# Redesigning a minibinder for the phosphatase PrpC

The target is the protein serine/threonine phosphatase PrpC from Moritella.

Target sequence: MLTEIVLQSFGQTHVGAVRKINEDSLLEYPEQNIWVVADGMGGHEAGDVASQILVETINTYINEHAYRGITVNVLKQAILTANEKIIAYSHSQLAGKTAGTTIVLLWIDGNTAHWLWAGDSRGYCFYHQDLKQITRDHSHVNELIDQGVLSADEAEKHPMGNVITRAIGVVEDIEIDHVTHPVIEGEMLLLCSDGLTGELSDASIAQQLQQHSVINAGSSLMHAALGKGAKDNVTLILVSVSRQSQLNSAEDDDLTVPLFS

Starting binder: MLIDEYKFKGKNAEDVVKLFLLSADDDDFEVETSRDGDETIVGITVRDSNGKTYLYVLVIQNGDDGDADVFAYVYDLDD

Folding the sequences together gives this model.
Amino acid sequence: MLTEIVLQSFGQTHVGAVRKINEDSLLEYPEQNIWVVADGMGGHEAGDVASQILVETINTYINEHAYRGITVNVLKQAILTANEKIIAYSHSQLAGKTAGTTIVLLWIDGNTAHWLWAGDSRGYCFYHQDLKQITRDHSHVNELIDQGVLSADEAEKHPMGNVITRAIGVVEDIEIDHVTHPVIEGEMLLLCSDGLTGELSDASIAQQLQQHSVINAGSSLMHAALGKGAKDNVTLILVSVSRQSQLNSAEDDDLTVPLFS
Amino acid sequence: MLIDEYKFKGKNAEDVVKLFLLSADDDDFEVETSRDGDETIVGITVRDSNGKTYLYVLVIQNGDDGDADVFAYVYDLDD
């Protein structure tokens, strides 16, 4: 079977309608099938520096390992190196204040999608009109849900609803969650910061993703979030999955005559 | 005035406070810290973008498993 996966992607970041600074960052590295969204946090523009350190460090690691092969361990080490750099930045430049960033990273290795994340930026899979969150937010309210203290409905209105439990650049021994799933023809994979999900429900996101191309679907998502007044920075990357059949290429297999003419 | 209370785990008092303050980075806040033996008590007064004022009181204790136990109390200071 000689079916090859074809990936197309569209990424966009926007400051939103309220904020003055865009502290989100993204990385698109389609040559290695790697995409990253980072939501920077910290006062006095420190979040912008934190998310930039993260994506620049990952980009450097990918460049250094491109011809030896990318692995999950290489990507995890890139994130851990960024964690150390952001901690050092906070110590040397912020006088005891904290800077940090979320991460959600998608790497497609053959037929396997790998997700790495820390914080509340998200990865989704959209397939047959069904939108499923692949990542699970590292948030205080999710811990309370797991303990049976809150329902999901109560969590939306919770006073600590925006408190995260993990961020890159805050603690030395940061834990990065990792899941995998098979890549399926016809799916779209979404990476986003909470500026998107803070404006649009999963149902609204799913509605926008029914469009044919990643450019149209991605632009429609951004337009919809901005139309809601986008209180935070908004960042997204969409990746579409298709397969290309290899029929009647110019090579001769020496055996079989094509059945159509 | 007390509107919520919770318990959760953290690595240590410093890390718990760092993650909490990072999550509130677009709000006005004041922080007061005191210590009593193995407890750290952190008061965080926050004015959100709508002008509401909350007080978060974190009582942070060393846990038996090497992590910190955190008891969080949330007060609405406007009414």

Every structure and binding outcome here is a computed prediction, and none is a laboratory measurement.

## Round 1: S23→A

Computed binding goes down with S23→A, in the binder's first helix. The serine rests against target V163 and hydrogen-bonds to the backbone of target I164. Alanine lacks the hydroxyl for that bond, a plausible cause of the drop, though the variant cannot be placed reliably on the target. The starting design remains the incumbent, the best so far.

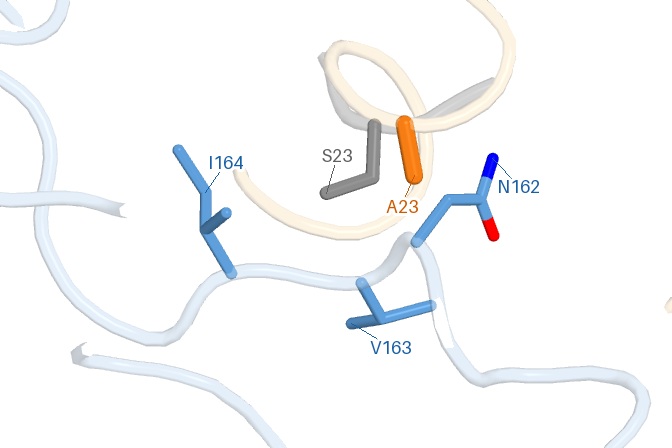
S23→A near target N162, V163 and I164, with the old side chain in gray, the new one in orange and target residues in blue. These views use one predicted model apiece and draw its polar contacts as dashes; a bond that most other predictions lack is treated as absent in the text.

## Round 2: L19→F

On the same helix, L19→F leaves computed binding about level. Leucine lies against target T165, R166 and V170. The larger phenylalanine also reaches target I164 and A167, and binder K11 gains a salt bridge to target E143. The site seems to have room for a ring without rewarding it, so leucine stays.

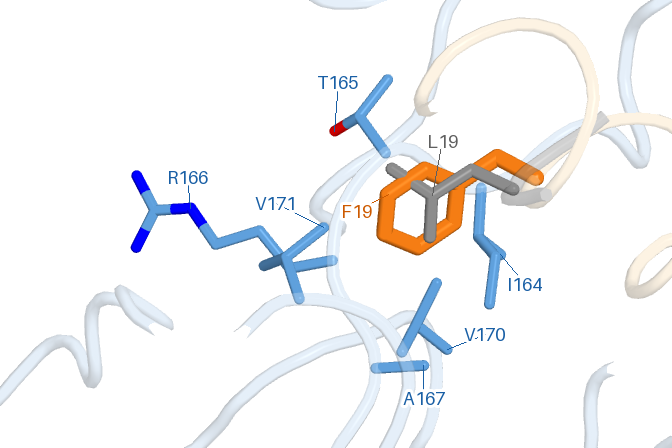
L19→F beside target residues I164 to A167, V170 and V171.

## Round 3: F8→L

F8→L, in the binder's first strand, ties with the incumbent in silico. Either side chain sits against target H140, suggesting that this contact needs nonpolar surface but no aromatic ring. The mutation is dropped.

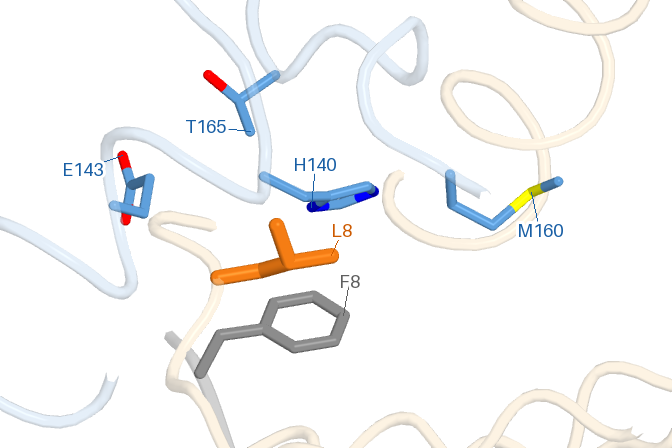
F8→L with target H140, E143, M160 and T165.

## Round 4: Y6→A and D25→S

Together, Y6→A in the first strand and D25→S in a loop make no clear difference to computed binding. Tyrosine contacts target L144, H158 and M160 and hydrogen-bonds to H158, whereas alanine only grazes target H140 and M160.

In the loop, serine removes a negative charge near target E23, touches target G42 and hydrogen-bonds to its backbone. Binder K11 also pairs with target E143. Gains may offset losses, but neither mutation is tested alone, and neither is kept.

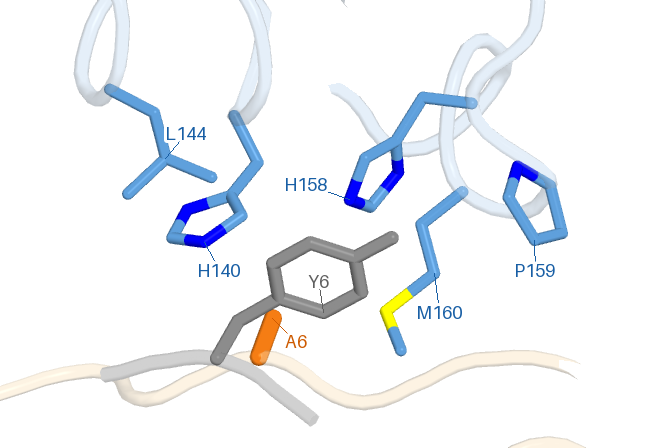
Y6→A with target H140, L144, H158, P159 and M160.

## Round 5: D26→E

Computed binding holds steady with the loop mutation D26→E. Aspartate forms a salt bridge with target R19; the longer glutamate loses it and ends up near the like charge of target E23. That looks unfavorable, so the contacts do not explain the tie. The binder keeps D26.

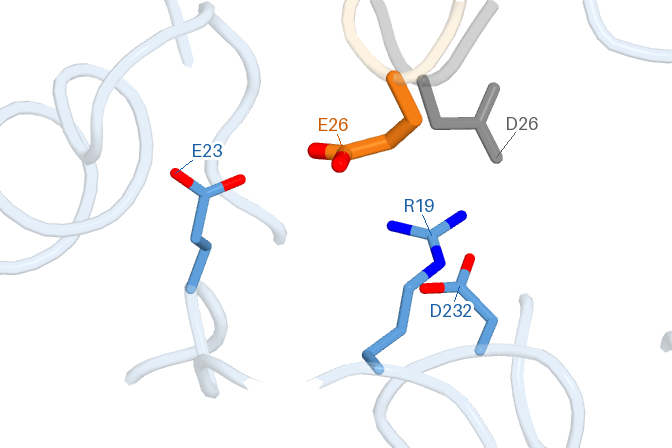
D26→E among target R19, E23 and D232.

## Round 6: K7→R

K7→R, in the first strand, performs much like the incumbent in silico. Lysine only brushes target L144 and Q147, while arginine hydrogen-bonds to Q147 through its own backbone. The charge is unchanged and the new bond brings no evident benefit, so lysine stays.

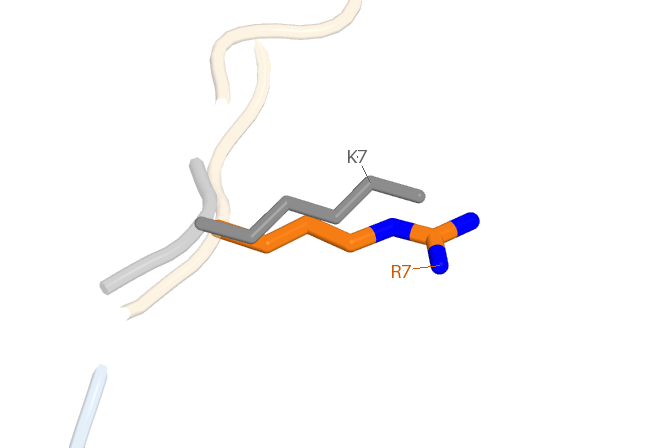
K7→R on the binder, with no target residue near enough to draw.

## Round 7: F20→M

With F20→M, in the first helix, computed binding goes up. Both side chains nestle against target M160 and V163, but flexible methionine may fit this hydrophobic patch better than a rigid ring does. Elsewhere, binder Y56 gains contact with target P159, and binder D25 is no longer close to target E23; either could contribute. This variant becomes the incumbent.

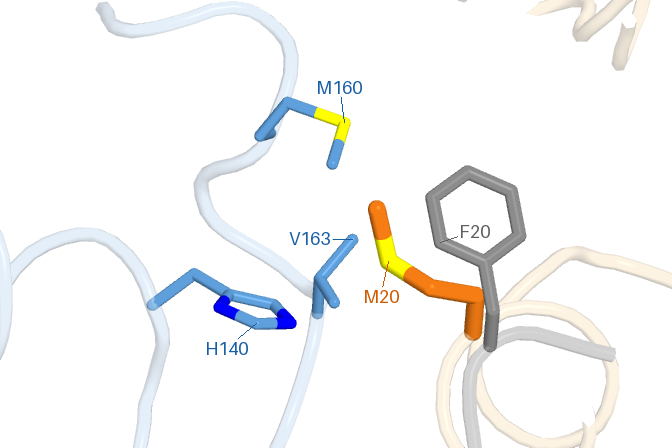
F20→M beside target H140, M160 and V163.

## Round 8: E5→D

Shortening a first-strand side chain with E5→D leaves computed binding essentially unchanged. Neither acid makes lasting contact with the target, so there is probably little to gain or lose. The incumbent stands.

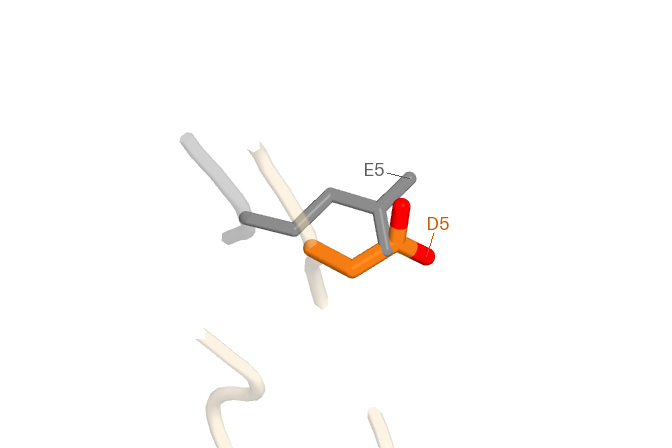
E5→D on the binder, with no target residue within drawing range.

## Round 9: L19→R

The helix mutation L19→R underperforms by a wide margin in silico and is discarded. Leucine lies against target T165, R166 and V170, while the arginine variant has no dependable bound structure. A likely problem is placing a positive charge in a partly nonpolar site, beside the target's own positive R166.

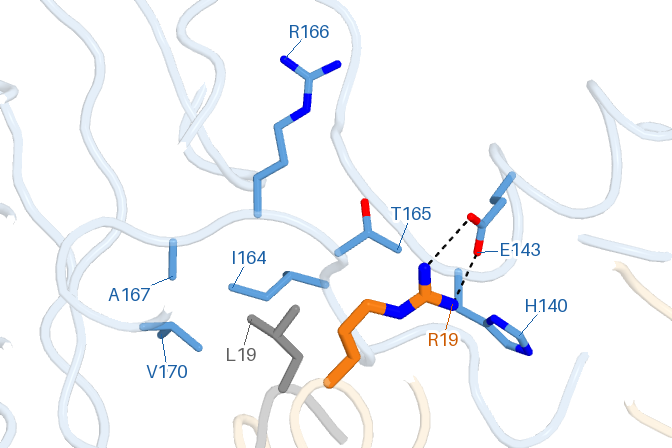
L19→R with target H140, E143, I164 to A167 and V170.

## Round 10: S49→M

S49→M, in a binder loop, has no real effect on computed binding. Neither residue engages the target consistently, so the added hydrophobic surface apparently finds no partner. Serine is retained.

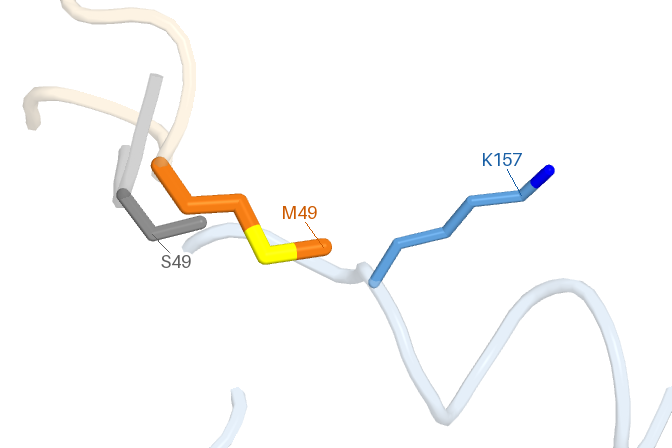
S49→M near target K157, with the old binder laid onto the new pose.

## Round 11: Y54→W

In the fourth strand, Y54→W roughly matches the incumbent in silico. Tyrosine touches target P159, but tryptophan finds no stable contact, and binder M20 loses target M160. Meanwhile, binder D4 meets target V149, binder Y6 meets target H140, and the backbone of binder K7 hydrogen-bonds to target Q147. The contacts seem to be redistributed without net gain, and tyrosine stays.

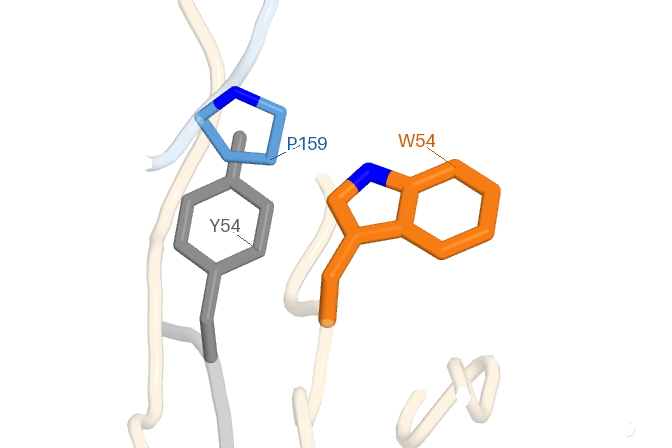
Y54→W beside target P159.

## Round 12: L22→V

L22→V, in the first helix, outperforms the incumbent in silico and is carried forward. Valine keeps leucine's contacts with target M41, T98 and A99 and adds target V170. The shorter side chain may let the helix settle more snugly. The gain comes even though binder D25 is again near the like-charged target E23.

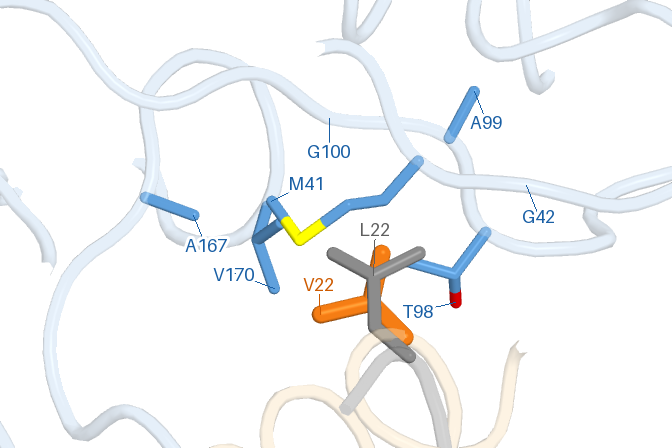
L22→V with target M41, G42, T98 to G100, A167 and V170.

## Round 13: K9→Q

Computed binding goes down sharply with K9→Q, in the first strand. The lysine's backbone hydrogen-bonds to target Q147, whereas glutamine has no persistent contact. Binder Y6, F8 and V22 lose target V149, L144 and A99, respectively. In exchange, binder I3 and Y6 touch target P159 and H140, and binder D4 hydrogen-bonds to target H158.

Glutamine could form the same backbone bond, so the loss may reflect a shift of the whole strand. The contacts do not show why lysine would prevent that. The binder keeps K9.

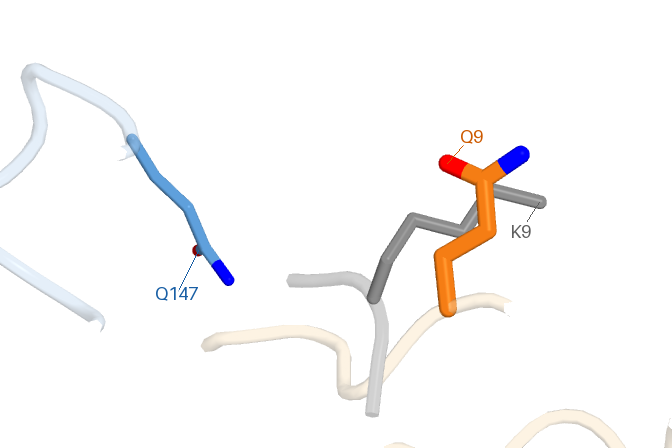
K9→Q next to target Q147.

## Round 14: L19→E

Back on the helix, L19→E underperforms badly in silico and is set aside. No trustworthy pose emerges to compare with leucine's contacts at target T165, R166 and V170. Since arginine also fares poorly here, repulsion from target R166 cannot explain both results. More likely, partly burying a charge of either sign is costly.

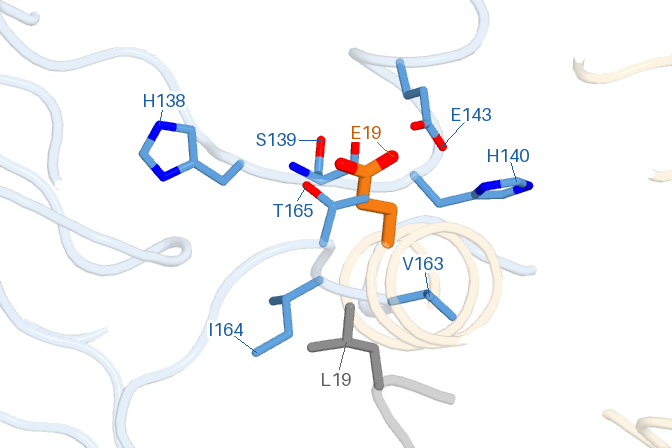
L19→E laid onto the earlier design's pose, with target H138 to H140, E143 and V163 to T165.

## Round 15: D15→H and L19→Q

Pairing D15→H with L19→Q, both in the first helix, sends computed binding up substantially, and both are kept. Histidine preserves aspartate's contact with target V171 and adds a hydrogen bond to target D173. Glutamine gives up leucine's contacts with target R166 and V170, but stays against target T165 and hydrogen-bonds to its backbone.

Elsewhere, binder K11 gains a salt bridge with target D173, and binder F29 reaches target M160. Binder V22 loses target A99, and binder D25 is no longer near target E23.

Removing the aspartate may ease the approach to the acidic target D173, while glutamine offers hydrogen bonding without a charge. Because the mutations arrive together, neither can be given the credit alone.

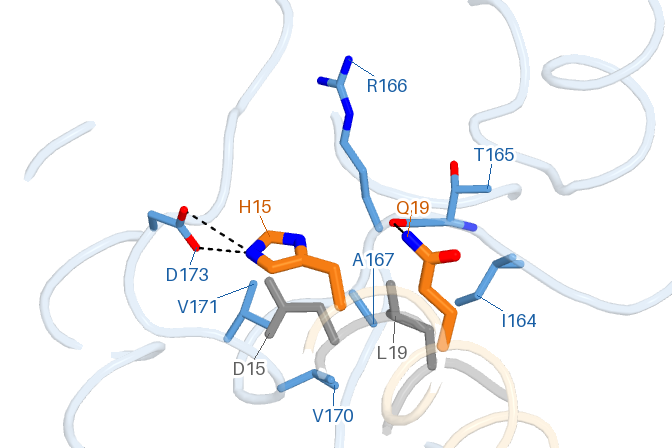
D15→H and L19→Q with target I164 to A167, V170, V171 and D173.

## The resulting design

The best design carries D15→H, L19→Q, F20→M and L22→V. It far outperforms the starting binder in silico, and its interface is predicted with confidence.

Final sequence: MLIDEYKFKGKNAEHVVKQMLVSADDDDFEVETSRDGDETIVGITVRDSNGKTYLYVLVIQNGDDGDADVFAYVYDLDD

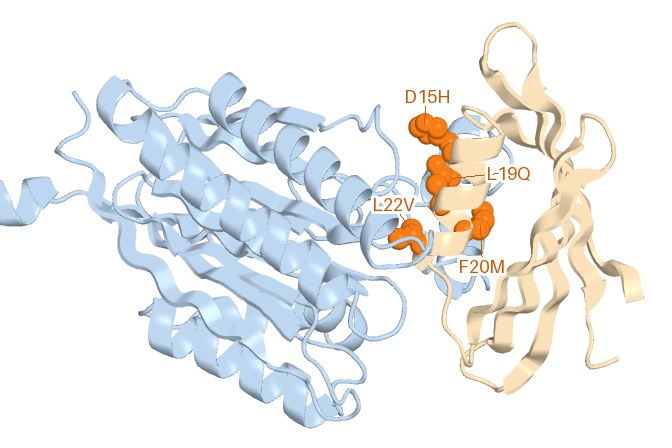
The final complex, with the target in pale blue, the binder in pale orange and side chains that differ from the start as orange spheres.

## What PrpC wants from a binder

The predictions favor a first helix with well-fitted hydrophobic side chains: methionine at binder position 20 against target M160 and V163, and compact valine at 22 against target M41, T98 and V170. They also favor histidine at 15 together with glutamine at 19, hydrogen-bonding to target D173 and the backbone of target T165. Serine is preferred to alanine at binder position 23, beside target V163, although its original hydrogen bond is not evident in the final interface.

Around the helix, binder Y6 and F8 cover target H140, L144 and V149, though leucine also serves at position 8. The backbone of binder K9 bonds to target Q147, and the positive binder K11 pairs with target D173 and E175. Binder F29, I44, V46, Y54 and Y56 supply nonpolar and aromatic surface around target P159 and M160.

The predictions argue most strongly against a charge of either sign at binder position 19, and against replacing binder K9 with glutamine. Larger rings at binder positions 19 and 54 bring no computed gain, nor do the mutations at 5 and 49, which lack steady contact with the target.